Student: The target is a Sigma-70 family RNA polymerase sigma factor from Planctomycetota: MQTHDWQVIVREYGPLVWQTAYRLLPNHADAADCFQETFLTALELSRRQQVRNLPGLLVRLATTRAIDRLRQKNRRSRSEPSDEEPQATGADPLDQLEAEDLAIQLREAIADLPAQEAKVFCLRYLSELSYRQIARELQIGISAVGVSLHRAKARLRQSLAQTTVSSEVSDEQRR

The starting nanobody is: DVQLQASGGGSVQAGGSLRLSCVASQNLSPNAVMGWYRQVPGSQRERVALIIPFLKKYAGSVEGRFTISRDNAKNSIYLQMNNLKPEDSAVYYCRAYDGRDYWGQGTQVTVSS

Structure prediction before any mutation:
């Protein structure tokens, strides 16, 4: 594989990698670092083996790097509150804050997941890979993908249930 | 730019049902925060329901009666409203947030006693 082939690959797949990173790291500097590291790592891997699914590899690498960075930021943000506020777009400021808070809470909850659960969840729900594609990229069984997704969703529901808990039958004695 | 078009409003008697639809003109990110809001003239806009991947949240006043859902293939969200009450009468708006904020035009829901 030649150096000029990777220039073409970055141009062709750059948007995919950027979108993958930015979903988890909505900060230009962090997303750009993830973007660069993703392509550098993919280049290194391609020198050791033939890459049979380049888009899948790139999505996996970007997701993994973004989760790692998100975890680092989550630890730091708990020590130093951020003052960066989104701009109002014609809606009530309180309405704007709630939607952004949920997006932030989701990313924070992802940062608290065990690594495999975080990867499987992001690949399934943010990058829309099939169970088979995820199993292939992470080199785990399809049943392990399902178990990891089940556990991830359970942990995320618990983390995000702080404002409203969906009702469910809690007193089976009454029927 | 993304445009949201809401529809499905109308008049219904108390206890009745309506289904609201909101269609986006372009694909939105799977992790966009989407939802329904409502407003009565002279009052602040009220959050009714929000949806993100795998998770739904509702205002307490509609819990158990309303169901939000999303169909990514159709770039659409829905609000199934059952057991409607006169206090549910409002203009209903759909919203999408994915780092940029998009609002649909309202659709009127009127519930008669």

Tutor: Every structure and every effect on binding described here comes from computation, not from an experiment.

Student: Numbering each chain sequentially, what does the replacement F54L do in the binder's CDR2?

Tutor: Phe54 sits against target Tyr125, Lys153, Leu156 and Arg157. The mutant is expected to be a much weaker binder, so the starting design remains the baseline. Leu54 cannot be placed reliably, but it probably fills less of this site than the broad aromatic ring does.

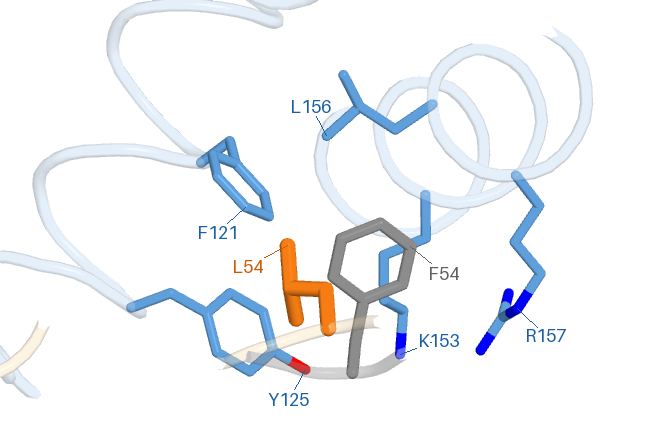
F54L is overlaid on the earlier pose near target Tyr125, Lys153 and Arg157, with the old side chain gray, the new one orange and target residues blue. Dashes in these pictures mark polar contacts in a single prediction; the discussion ignores those that don't recur across predictions.

Student: What about P30F, in CDR1?

Tutor: Pro30 touches target Glu128. This is a predicted loss, and proline stays. No dependable pose emerges, so it is only a guess that phenylalanine is too bulky here.

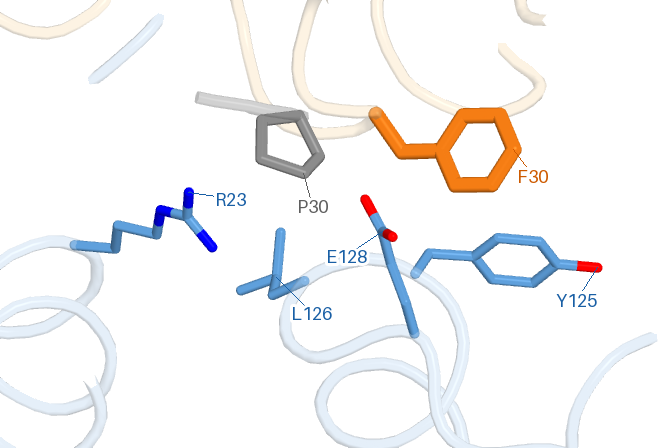
P30F is shown with target Arg23, Tyr125, Leu126 and Glu128.

Student: And S29A, next door?

Tutor: Ser29 only grazes target Arg23. The mutant is expected to be a stronger binder and becomes the baseline. Ala29 rests against Arg23, perhaps because a methyl group suits the hydrocarbon stretch of arginine better than a hydroxyl does.

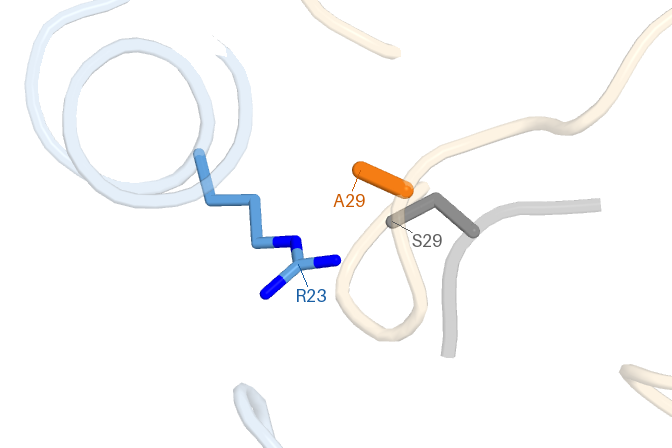
S29A is shown beside target Arg23.

Student: How does P30A fare?

Tutor: In this baseline, Pro30 contacts target Arg23 and Leu126. Predicted binding is essentially unchanged, and the replacement is not kept. Ala30 holds on to Leu126 alone, while binder Lys57 gains a hydrogen bond to target Thr163. A small side chain seems to suffice, even without proline's rigidity.

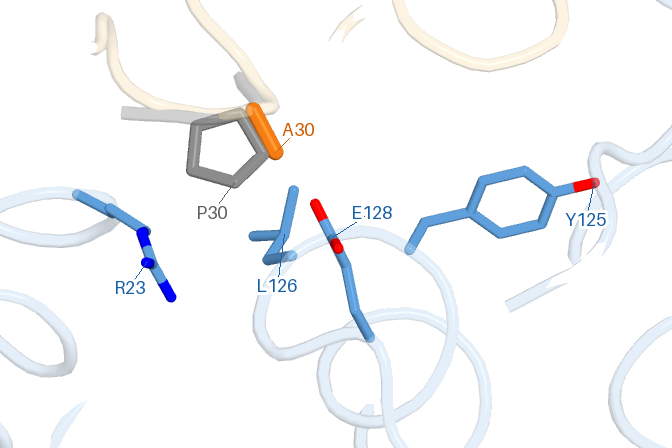
P30A appears with target Arg23, Tyr125, Leu126 and Glu128.

Student: What happens with P30D and I52R together?

Tutor: Pro30 meets target Arg23 and Leu126, and Ile52 in CDR2 lies against target Leu102 and Leu106. The pair brings a large predicted loss and is dropped. Neither new residue has a reliable placement. Burying arginine's charge among leucines would plausibly be costly, but the aspartate could also be responsible.

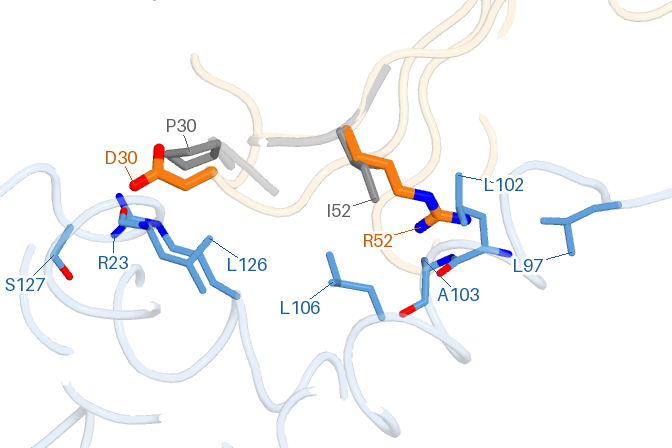
I52R and P30D are overlaid on the earlier pose, near target Arg23, Leu102, Leu106 and Leu126.

Student: And V33T with I52V?

Tutor: Val33 in CDR1 touches target Ala99, Leu102 and Ala103, adjoining the leucines under binder Ile52. This mutant is expected to be a weaker binder, so the baseline stands. The pose moves, with Thr33 retaining only Ala99 and Val52 still reaching Leu102 and Leu106. Added polarity, reduced bulk or both may fit this nonpolar helix face poorly.

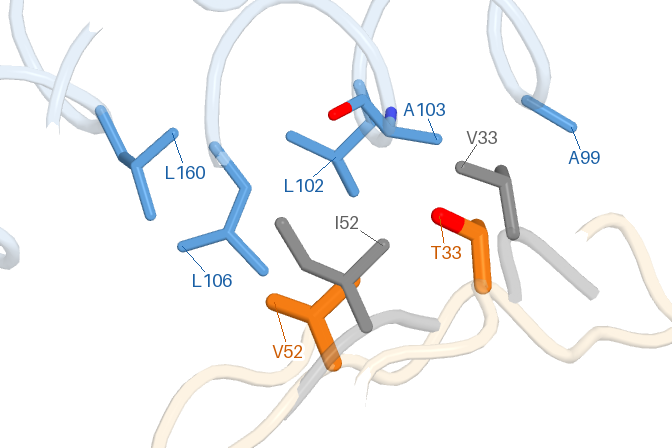
V33T and I52V are shown with target Ala99, Leu102, Ala103 and Leu106.

Student: What does P53L do?

Tutor: Pro53 in CDR2 contacts target Tyr125. The predicted gain is large, and P53L joins S29A in the baseline. Leu53 reaches target Phe121 and Leu126 as well as Tyr125, and binder Lys57 gains a hydrogen bond to the backbone of target Leu160. The longer side chain probably fills hydrophobic space that proline leaves open.

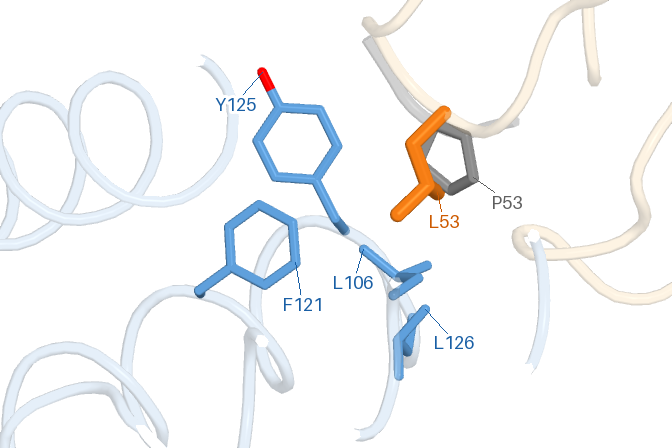
P53L is shown among target Leu106, Phe121, Tyr125 and Leu126.

Student: What about F54S on that baseline?

Tutor: Phe54 now lies among target Phe121, Tyr125, Lys153, Leu156 and Arg157. Serine gives a large predicted loss and is discarded. The binder repositions, and Ser54 touches target Val169 instead. A small polar group presumably cannot replace a ring nestled between aromatic residues and long side chains.

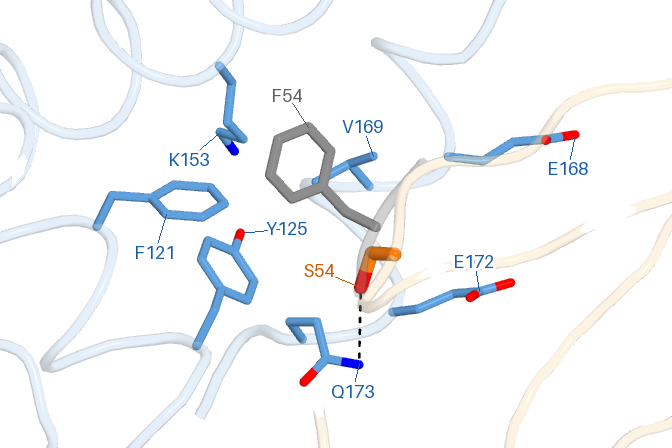
F54S appears with target residues including Phe121, Tyr125, Lys153 and Val169.

Student: And F54L, now with Leu53 beside it?

Tutor: Phe54 starts from those same contacts. The mutant is expected to be a much weaker binder, so phenylalanine stays. In an altered pose, Leu54 keeps target Tyr125, Lys153 and Arg157 but misses Phe121 and Leu156, and binder Leu53 loses Tyr125. Hydrophobicity alone seems insufficient: all the mutants here point to the ring's size and shape.

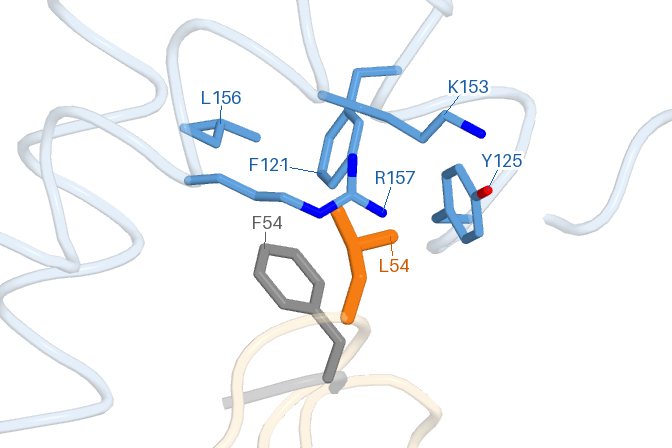
F54L is shown with target Phe121, Tyr125, Lys153, Leu156 and Arg157.

Student: How about L53V with Y58F?

Tutor: Leu53 touches target Phe121, Tyr125 and Leu126, while Tyr58, also in CDR2, has no consistent partner. Predicted binding stays about level, and neither is adopted. Val53 keeps Phe121 and Tyr125, and Phe58 makes no lasting contact. Binder Ile52 picks up target Ala103 and binder Tyr97 hydrogen-bonds to target Glu100, which may offset losing Leu126.

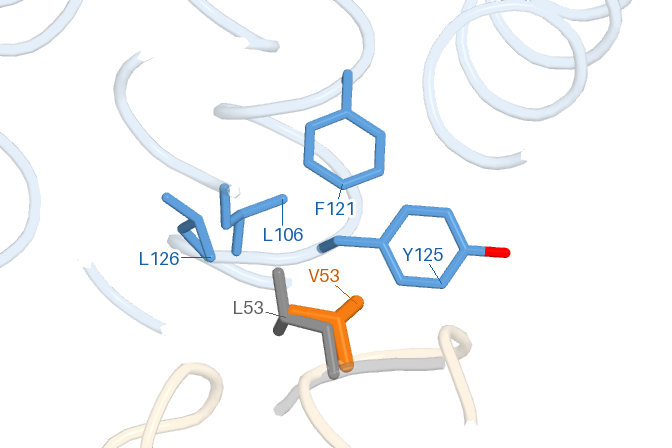
L53V is shown with target Leu106, Phe121, Tyr125 and Leu126.

Student: What comes of K57F with G99N?

Tutor: Lys57 in CDR2 hydrogen-bonds to the backbone of target Leu160, and Gly99 in CDR3 has no persistent contact. The result is a predicted gain, and both enter the baseline. Phe57 lies against target Leu97, Leu102, Leu160 and Thr164, whereas Asn99 just brushes target Tyr22, Pro26 and Arg107. Covering the leucine cluster looks the likelier cause, though neither replacement is tested alone.

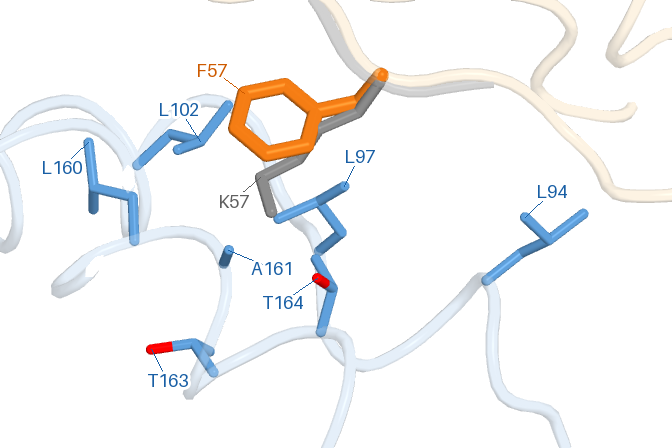
K57F is shown with target Leu97, Leu102, Leu160 and Thr164.

Student: Back in CDR1, what does N31Y do?

Tutor: Asn31 hydrogen-bonds to the backbone of target Arg23 and touches target Leu126. Tyrosine brings a predicted loss and is set aside. Tyr31 contacts both residues but lacks the hydrogen bond. Binder Pro30 also loses Arg23, and binder Phe54 loses target Leu156, suggesting that the ring disturbs the wider fit.

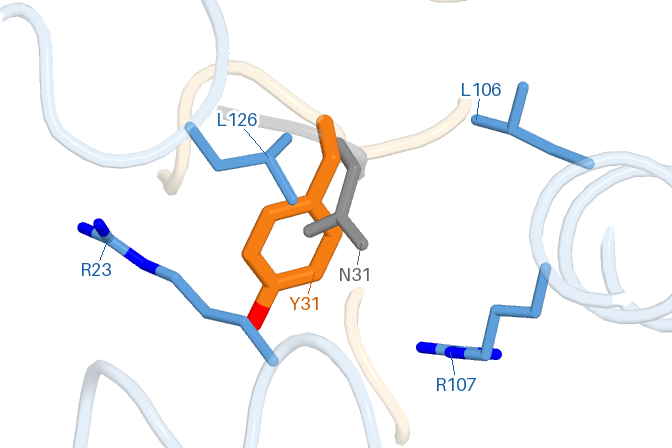
N31Y appears with target Arg23, Leu106, Arg107 and Leu126.

Student: And L50Y with Y97K?

Tutor: Leu50 in CDR2 contacts target Leu97 and Leu102, while Tyr97 in CDR3 covers target Ala99, Glu100 and Ala103. This is expected to be a much weaker binder, and the baseline holds. The nanobody shifts, leaving Tyr50 on Leu102 alone and Lys97 skimming Ala99 and Glu100. Binder Arg95 loses its salt bridge to Glu100, although binder Asp101 also moves clear of that like charge. Crowding at 50 or lost ring contact at 97 could each explain the result.

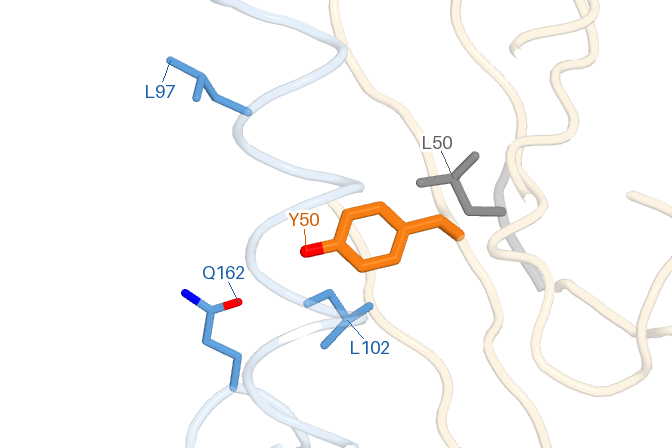
L50Y is shown with target Leu97, Leu102 and Gln162.

Student: What about N31K?

Tutor: Asn31 again starts with its hydrogen bond to target Arg23 and its contact with Leu126. A large predicted loss follows, so asparagine stays. Lys31 touches Arg23 but sits near the positive charge of target Arg107. The pose changes, separating binder Arg95 and Asp101 from target Glu100. Both replacements at 31 forfeit the backbone hydrogen bond, and repulsion may explain why lysine costs more.

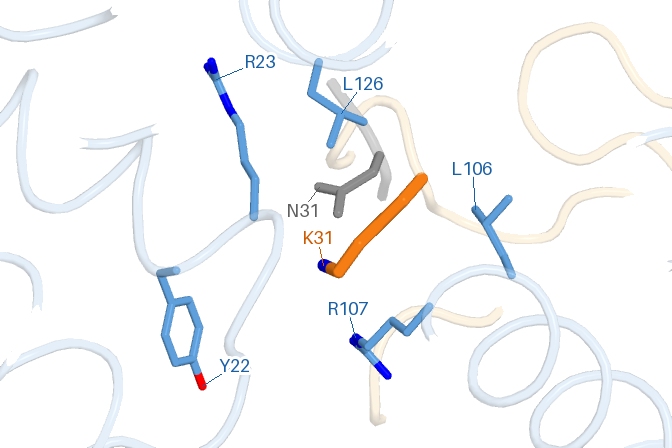
N31K is shown with target Tyr22, Arg23, Arg107 and Leu126.

Student: How does Y97F fare?

Tutor: Tyr97 rests on target Ala99, Glu100 and Ala103. Predicted binding is about the same, and the baseline is retained. Phe97 keeps these contacts, so the hydroxyl seems dispensable. The pose does adjust: binder Tyr37 touches target Asp95, binder Arg95 trades its salt bridge for a hydrogen bond to the Asp95 backbone, and binder Ile52 and Asp101 part from target Leu102 and Glu100, respectively.

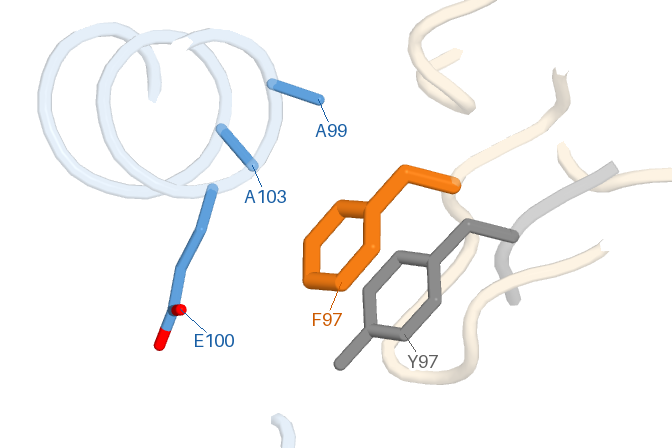
Y97F is shown with target Ala99, Glu100 and Ala103.

Student: Which design is best overall?

Tutor: The one carrying S29A, P53L, K57F and G99N, which has a confidently modelled interface and is expected to be a much stronger binder than the start: DVQLQASGGGSVQAGGSLRLSCVASQNLAPNAVMGWYRQVPGSQRERVALIILFLKFYAGSVEGRFTISRDNAKNSIYLQMNNLKPEDSAVYYCRAYDNRDYWGQGTQVTVSS

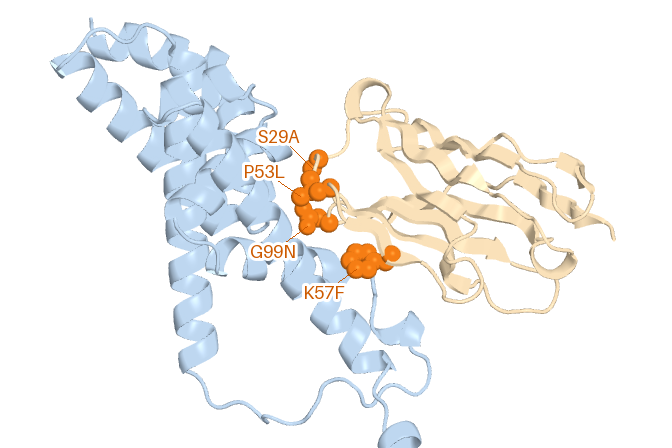
The final complex shows the target in pale blue and the binder in pale orange, with side chains that differ from the start as orange spheres.

Student: What does this target want from a binder?

Tutor: The predictions favor a hydrophobic CDR2 laid across the target's helices. That means phenylalanine at 54, and leucine or perhaps valine at 53, against target Phe121 and Tyr125. Binder Leu50, Ile52, Leu55 and Phe57, together with Val33, cover the leucine-rich surface around target Leu102 and Leu160.

Around that core, they favor small residues at binder positions 29 and 30, asparagine at 31 for its backbone hydrogen bond, and probably an aromatic ring at 97. Binder Arg47 and Arg95 form modelled salt bridges with target Glu98 and Glu100, though neither arginine is varied.

They argue against shrinking Phe54, adding bulk at 30 or 31, and placing a positive charge near target Arg107. Polar or charged side chains on the nonpolar face also look unfavorable, although at 33, 50, 52 and 97 that warning rests on paired replacements.